User: The target is an EthD domain-containing protein from Sphingopyxis macrogoltabida, and the binder is an antibody Fv.

Target sequence: MPNERGTVVIVSKLIVLSNPVEGKEDEFNKWYDQQHVPDIMRVPGVVGAQRFRGGAGTKSGVGSFRYLAIFDIESPEPGLVVDEIMRRSGTDEMPRSDAISSTRFAMLYEPIGNRLEKA

Starting Fv: VH: EVQLQQSGAELVRPGSSVKISCKGSGYTFTYYYINWVKQRPGQGLEWIGQINSLYDITNYNGKFKGKATLTADKSSSTAYMQLSSLTSEDSAVYFCASIRYQLYTIESFWGQGTSVTVSS VL: DIVLTQSPASLTVSLGQRATISCRASESVDDYGFTFLHWYQQKPGQPPKLLIYRASNLASGIPARFSGSGSRTDFTLTINPVEADDVATYYCQQDLGYPFTFGGGTKLEIK

Modelled complex:
Amino acid sequence: MPNERGTVVIVSKLIVLSNPVEGKEDEFNKWYDQQHVPDIMRVPGVVGAQRFRGGAGTKSGVGSFRYLAIFDIESPEPGLVVDEIMRRSGTDEMPRSDAISSTRFAMLYEPIGNRLEKA
Amino acid sequence: EVQLQQSGAELVRPGSSVKISCKGSGYTFTYYYINWVKQRPGQGLEWIGQINSLYDITNYNGKFKGKATLTADKSSSTAYMQLSSLTSEDSAVYFCASIRYQLYTIESFWGQGTSVTVSS
Amino acid sequence: DIVLTQSPASLTVSLGQRATISCRASESVDDYGFTFLHWYQQKPGQPPKLLIYRASNLASGIPARFSGSGSRTDFTLTINPVEADDVATYYCQQDLGYPFTFGGGTKLEIK
């Protein structure tokens, strides 16, 4: 019997670029680290998270972004995981802070090669 | 062939319950949210809630919390909506819709609708 | 709740003319570089059918005479040229925030 479950577990990256509201950077980082990341980690299919500072955007013409978050998604349907993250945002399950600016972007990437490590 | 087939019309008494089924075929049922939408005669559309069976996620419109209960059986690719404590306000056509949310695209398939009439 | 207000409530046009339907959201339905506003067509006795997703993208199988535009709070569905098969009620719908909401609908008729 062929495998009727055509499910392939996809290890994907959700890339989130964001800025604090001017003057609220400490509040932004506290909320992001203590509230937002833990909330996102509770979404089924999210298996990792890491935050970065440096702000460079991934698209030409996109403004300056001070912060990057990368979320690791392990799912046969990564789009469903990303959708759930976006729909929880601003709810009691995932409260949003006034310290995050509306200038924010998300992008979803799938791997096209193996992760290489130096021996 | 992609299909979303709903159970037949219901004529029920006030205070009773009804359970509507919504069976998907021809696609990967677990990749979609099954959404439920109410439409009273001659009126617009009202979102009741959604369920996904890949991760057993349910989301309700607060107006229907306590009225509607959403379940799904992934082995039979069937979603259910139970409506409880029926009143005349619950008389409507109820649609299920299978919606696949992807970051850049959306796919949508709708059932034919199930008429529920609450009459004493 | 995000309220969607459609105008006009009904619209009568001649075959071959342009129909324009407006949807206004009570708050922005844009986030993370995406727009969470969609258009549905519902013909009498039928379920809704997706026409336009994310403000401006044609759904699979939808003719190019349907188009959508707008962002944030102000959105437009355009049908050009209008054909007899287009007699229906048109709804905008948002799925940025719970509960998901529909506009009140615009009934299109052909004179």

Where does the Fv sit?

Expert: It covers the target helix from G79 to R88, nearby loops and a strand carrying R104 to A106. The heavy chain lies around P76, E77 and L80, and the light chain around M86, R87 and that strand. Numbering is sequential along each chain, not by an antibody scheme. All structures and outcomes here are computed predictions, not laboratory measurements.

User: Would you expect heavy-chain R100K with light-chain D31T and Y32K to bind less well than the starting design?

Expert: Yes, far weaker binding is predicted. Originally, heavy-chain R100 pairs with target E77, and light-chain D31 with target R96 and R104. Light-chain Y32 rests against target V16, M86, R104, F105 and A106, hydrogen bonding backbone to backbone with A106. The variant has no reliable pose. Trading an acid and a ring for threonine and lysine beside two arginines looks unfavorable, though no mutation is isolated. The start remains the current lead.

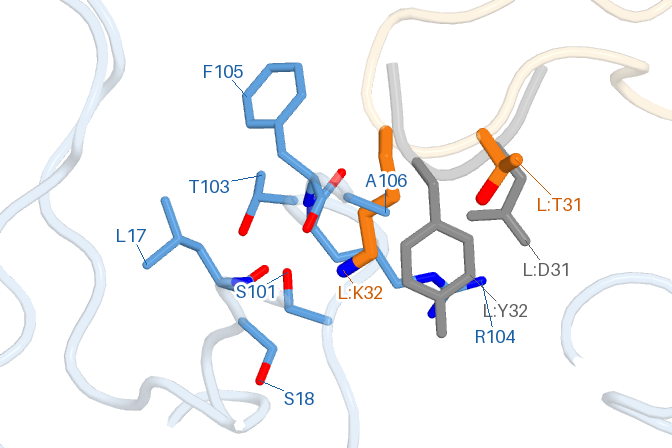
Light-chain Y32K and D31T are overlaid on the earlier pose near target R104, F105 and A106, with old side chains gray, new ones orange and target residues blue. In every panel, a dashed line is a polar contact in that particular model; the text follows the consensus of the predictions, so the two can differ.

User: Would switching to heavy-chain Y32A and L103F with light-chain F34L improve our hit?

Expert: Yes, an improvement is predicted, and this becomes the current lead. Heavy-chain F103 lies against target E110, where leucine met M107. Light-chain L34 settles on target M86, a natural hydrophobic partner, whereas phenylalanine only grazed A106. Heavy-chain A32 brushes target L80, where tyrosine had no steady partner.

The pose also shifts. Heavy-chain I99 reaches target L80, and Y101 gains target G79 and a backbone hydrogen bond to E77, while heavy-chain Y31, N52 and L54 each lose a contact. The credit belongs to the combination.

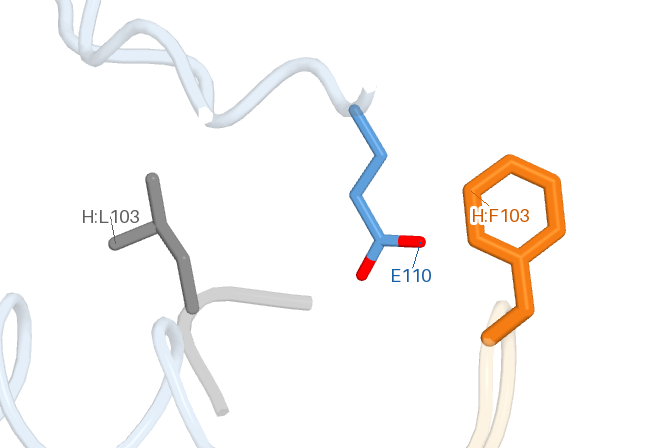
Heavy-chain L103F is shown beside target E110, with the old binder overlaid on the new pose.

User: Do heavy-chain Y27Q, Y31I and Y101Q enhance predicted affinity over the current lead?

Expert: No, it is greatly diminished, and no dependable pose emerges. In the lead, heavy-chain Y27 touches target R5 and G6, and Y31 touches target P76. Heavy-chain Y101 covers target G79, L80 and D83, with hydrogen bonds to E77 and D83. Losing three rings probably removes too much packing surface.

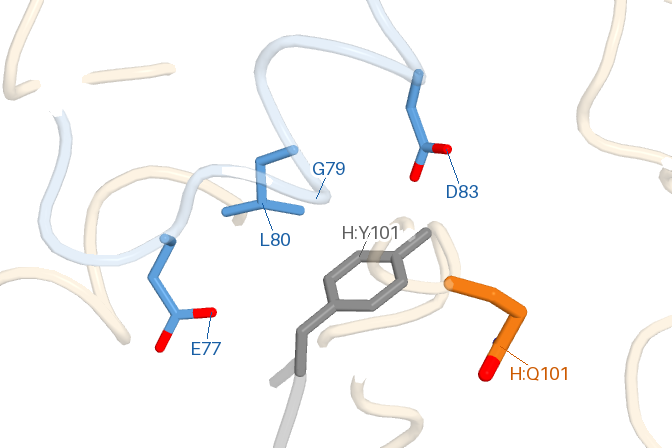
Heavy-chain Y101Q is overlaid on the earlier pose beside target E77, G79, L80 and D83.

User: How would the predictions sort heavy-chain L54V with light-chain Y32F and G33L: stronger binder, weaker binder or no change?

Expert: A much weaker predicted binder, with no settled placement. Heavy-chain L54 has no steady contact in the lead. Light-chain F32 keeps the ring that meets target M86 and the strand but drops its hydroxyl, while L33 adds bulk where glycine skims target R104 and F105. Either light-chain mutation could be responsible.

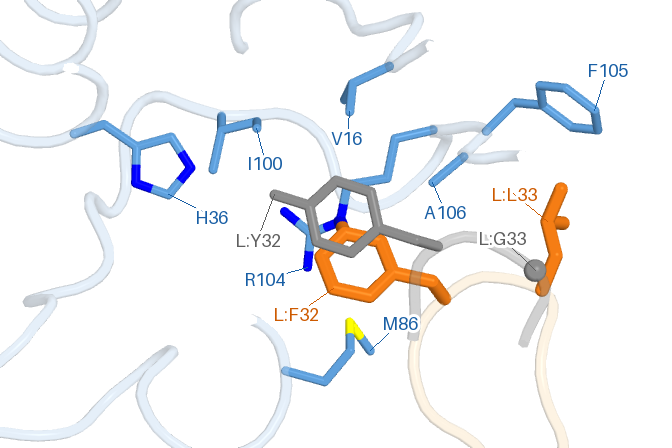
Light-chain Y32F and G33L are shown among target V16, H36, M86, R104, F105 and A106.

User: Is heavy-chain Y31L with light-chain R54N and F100H expected to bind less well than the current lead?

Expert: Yes, much weaker binding is predicted, and the Fv cannot be placed reliably. In the lead, heavy-chain Y31 rests on target P76, light-chain R54 forms a salt bridge with target D83, and light-chain F100 lies against target R87. Asparagine cannot supply that charge, and histidine offers arginine a smaller ring, but the effects cannot be separated.

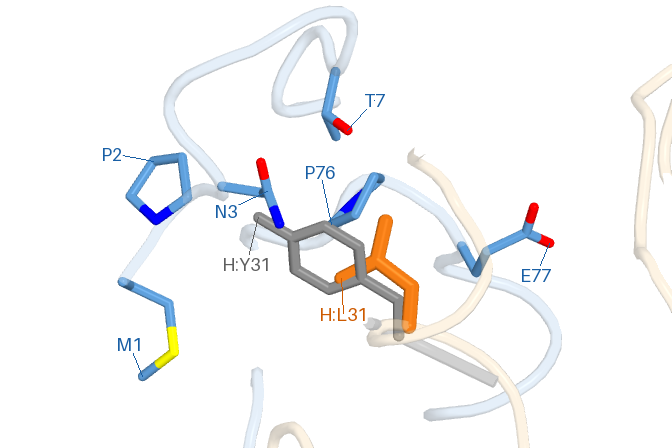
Heavy-chain Y31L is overlaid on the earlier pose near target P76 and E77.

User: Would adopting heavy-chain F103W with light-chain D31Y and Y32W improve our hit?

Expert: No, a large setback is predicted, without a trustworthy pose. Tryptophans enlarge both the heavy-chain ring on target E110 and the light-chain ring beside the target strand, while light-chain D31Y removes the acid pairing with target R96 and R104. Crowding and lost charge are both plausible causes.

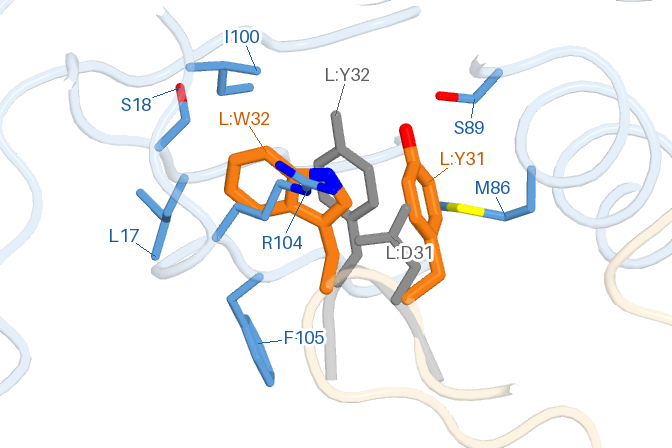
Light-chain Y32W and D31Y are overlaid on the earlier pose near target M86, I100, R104 and F105.

User: Does light-chain Y32L alone enhance predicted affinity?

Expert: No, it falls sharply, and the pose becomes uncertain. This isolates the tyrosine lying against target V16, M86 and R104 to A106. Leucine is hydrophobic but shorter and branched, so it probably cannot fill that space or support the backbone hydrogen bond to A106.

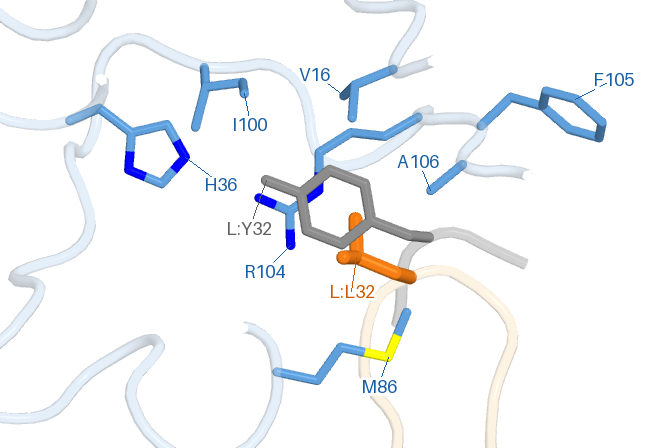
Light-chain Y32L is shown among target V16, M86, R104, F105 and A106.

User: Where do heavy-chain T28D and I57L with light-chain Y98R fall: stronger, weaker or unchanged?

Expert: Stronger, by prediction, so all three carry forward in the current lead. Light-chain R98 keeps tyrosine's packing against target R87 and adds a salt bridge to target E84, despite the like charge of R87 nearby. An unfavorable approach between light-chain D95 and target D83 also disappears. Heavy-chain position 28 still has no steady contact, and 57 still just grazes target R88. The new bridge is a plausible explanation, though it is not tested alone.

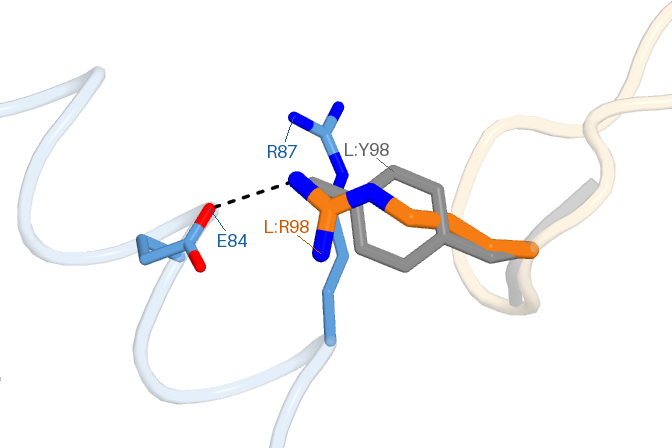
Light-chain Y98R is shown with target E84 and R87.

User: Is light-chain Y32M predicted to bind less well than the current lead?

Expert: Yes, far weaker binding is predicted, with no clear pose. Methionine is flexible and hydrophobic, yet like leucine it does not replace tyrosine against target M86 and the strand. The site seems to need tyrosine's particular shape, and perhaps its hydroxyl.

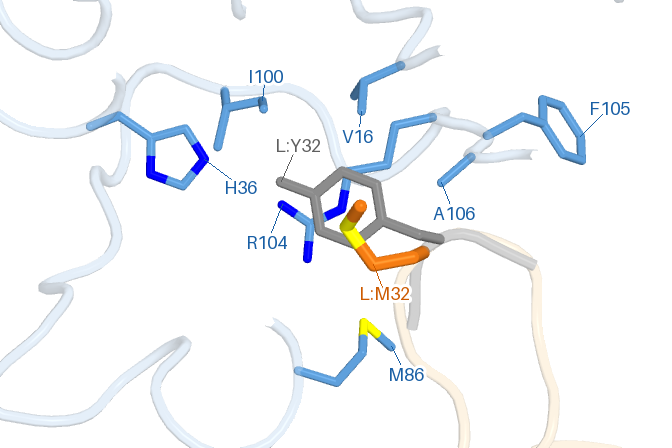
Light-chain Y32M is shown among target V16, M86, R104, F105 and A106.

User: Would swapping in light-chain G33N improve our hit?

Expert: No, the prediction is a major setback, with no dependable placement. The glycine makes only glancing contact with target R104 and F105, so lost contacts explain little. A side chain here may crowd the strand, or the loop may need glycine's backbone freedom to position light-chain Y32.

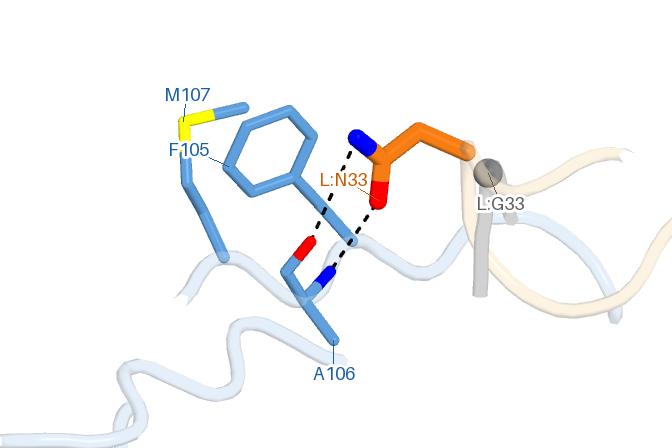
Light-chain G33N is shown beside target F105, A106 and M107.

User: Do heavy-chain L57W and I99L with light-chain F36N show enhanced predicted affinity?

Expert: No, it is greatly diminished. Heavy-chain W57 does reach target P44, L80 and E84, where leucine only brushed R88. However, heavy-chain position 99 loses target L80, and light-chain position 36 loses target M86.

The pose shifts, bringing heavy-chain Y31, L54 and Y55 new contacts along target S75 to E77, while heavy-chain Y101 loses target L80 and its hydrogen bonds to E77 and D83. Gains at the edge apparently do not repay losses along the helix.

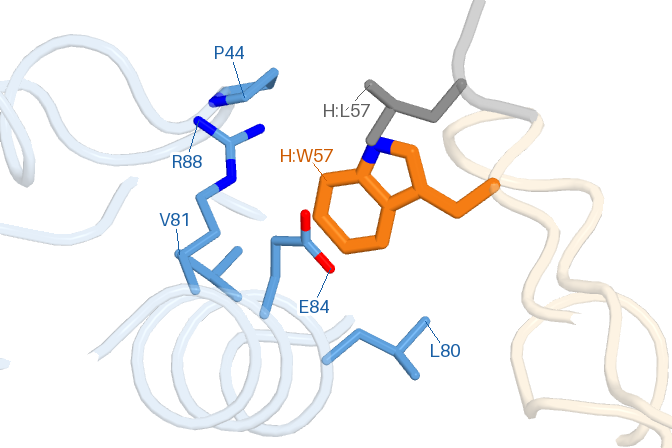
Heavy-chain L57W is shown among target P44, L80, V81, E84 and R88.

User: How would you class heavy-chain R100K with light-chain G33Y and L96N: stronger, weaker or unchanged?

Expert: Much weaker in the prediction, which yields no reliable pose. Heavy-chain R100 only grazes target E77 in the lead. Light-chain L96N puts a polar group in place of a leucine on target M86, and G33Y adds a ring beside the strand. Replacing that glycine could be enough, given the result with asparagine alone.

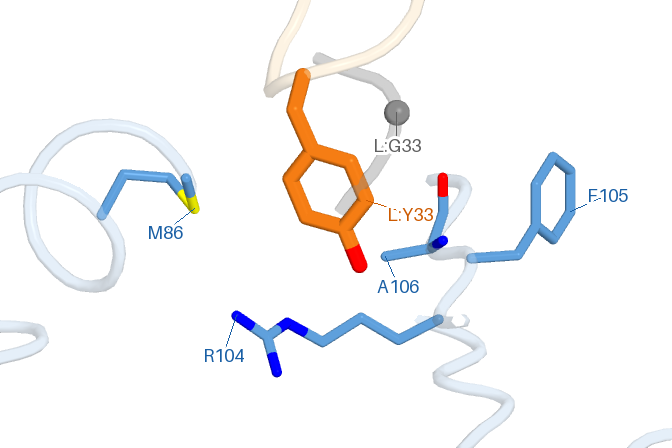
Light-chain G33Y is shown near target M86, R104, F105 and A106.

User: Would you expect light-chain D30S to bind less well than the current lead?

Expert: No, better binding is expected, making this the current lead. Neither aspartate nor serine contacts the target steadily. Elsewhere, heavy-chain Y27 gains a hydrogen bond to target E77, and heavy-chain Y55 one to target S75. The effect appears indirect, and the contacts do not reveal how it arises.

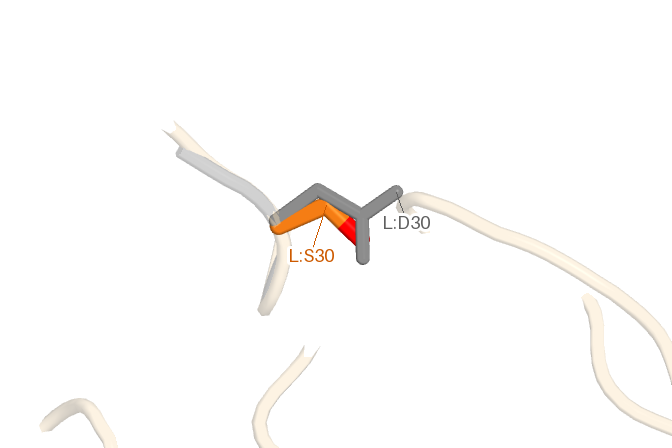
Light-chain D30S is shown, with no target residue close enough to draw.

User: Would moving to heavy-chain L57A with light-chain D31S and R98K improve our hit?

Expert: No, a large setback is predicted, and the pose is unresolved. In the lead, heavy-chain L57 skims target P44, E84 and R88. Light-chain D31 touches target M86 and bridges R96 and R104, while light-chain R98 bridges target E84. Lysine keeps its charge but serine does not, making the lost acid a reasonable, unproven suspect.

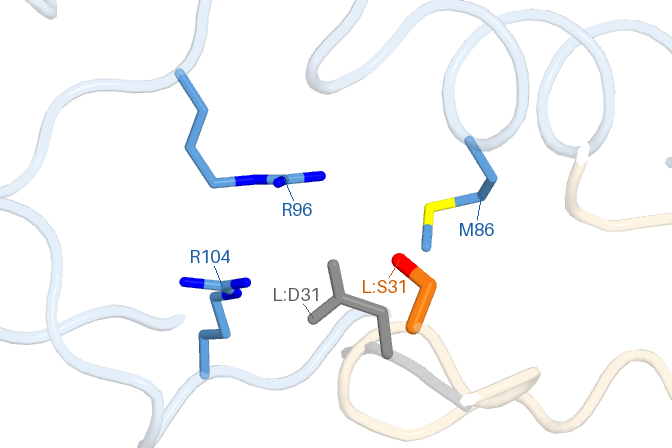
Light-chain D31S is overlaid on the earlier pose beside target M86, R96 and R104.

User: Is predicted affinity enhanced by heavy-chain Y33F and Y101M with light-chain F36S?

Expert: No, it drops steeply, with no credible pose. Heavy-chain Y33F removes the hydroxyl available to bond with target E84. Heavy-chain Y101M removes the ring lying over target G79, L80 and D83, and light-chain F36S the ring on target M86. Any of these losses could contribute.

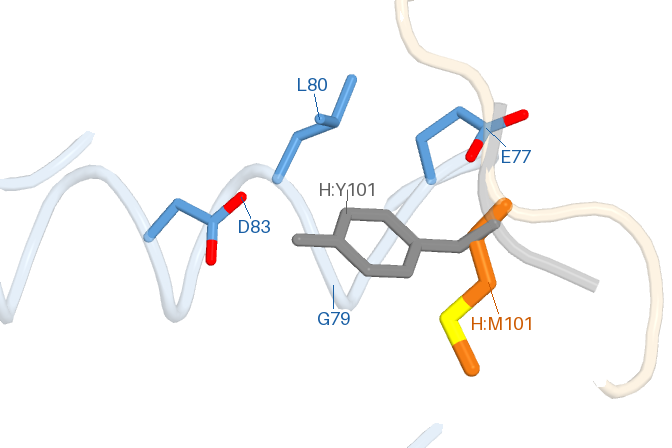
Heavy-chain Y101M is overlaid on the earlier pose beside target E77, G79, L80 and D83.

User: Is light-chain D95W predicted to give a stronger binder, a weaker binder or no change?

Expert: A weaker predicted binder, so the current lead stays. Tryptophan keeps the backbone hydrogen bond to target R87 and rests on D83, but gives up aspartate's salt bridge and packing with R87. Heavy-chain R100 gains a bridge to target E77, while heavy-chain Y27 and Y55 lose their hydrogen bonds. Charge pairing seems to suit this position better than bulk.

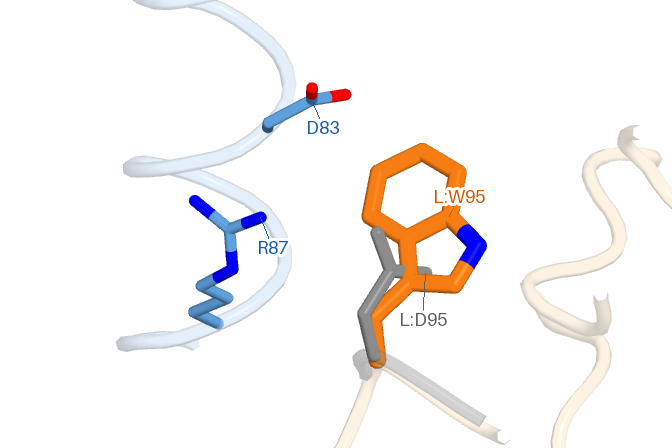
Light-chain D95W is shown with target D83 and R87.

User: Which design is best overall?

Expert: The one combining heavy-chain T28D, Y32A, I57L and L103F with light-chain D30S, F34L and Y98R. It is predicted to bind far better than the start, with a confidently modelled interface.

Final Fv: VH: EVQLQQSGAELVRPGSSVKISCKGSGYDFTYAYINWVKQRPGQGLEWIGQINSLYDLTNYNGKFKGKATLTADKSSSTAYMQLSSLTSEDSAVYFCASIRYQFYTIESFWGQGTSVTVSS VL: DIVLTQSPASLTVSLGQRATISCRASESVSDYGLTFLHWYQQKPGQPPKLLIYRASNLASGIPARFSGSGSRTDFTLTINPVEADDVATYYCQQDLGRPFTFGGGTKLEIK

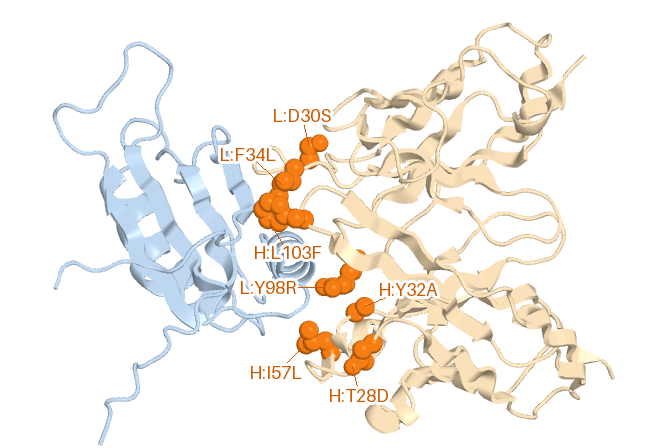
The whole final complex is shown with the target pale blue, the binder pale orange and side chains that differ from the start as orange spheres.

User: What does this target want from a binder?

Expert: The predictions favor light-chain tyrosine at 32 and glycine at 33 against the target strand, and an acid at light-chain 95 for target R87. Single mutations support each, and also favor serine over aspartate at light-chain 30.

Evidence from combined mutations is less direct. It favors hydrophobic light-chain L34, F36 and L96 around target M86, and heavy-chain I99 and Y101 over target L80. It also favors matched charges, with light-chain D31 facing target R96 and R104, R54 facing target D83, and R98 facing target E84.

The predictions argue against replacing light-chain Y32 or G33, putting polar residues around target M86, and trading salt bridges or helix packing for extra bulk.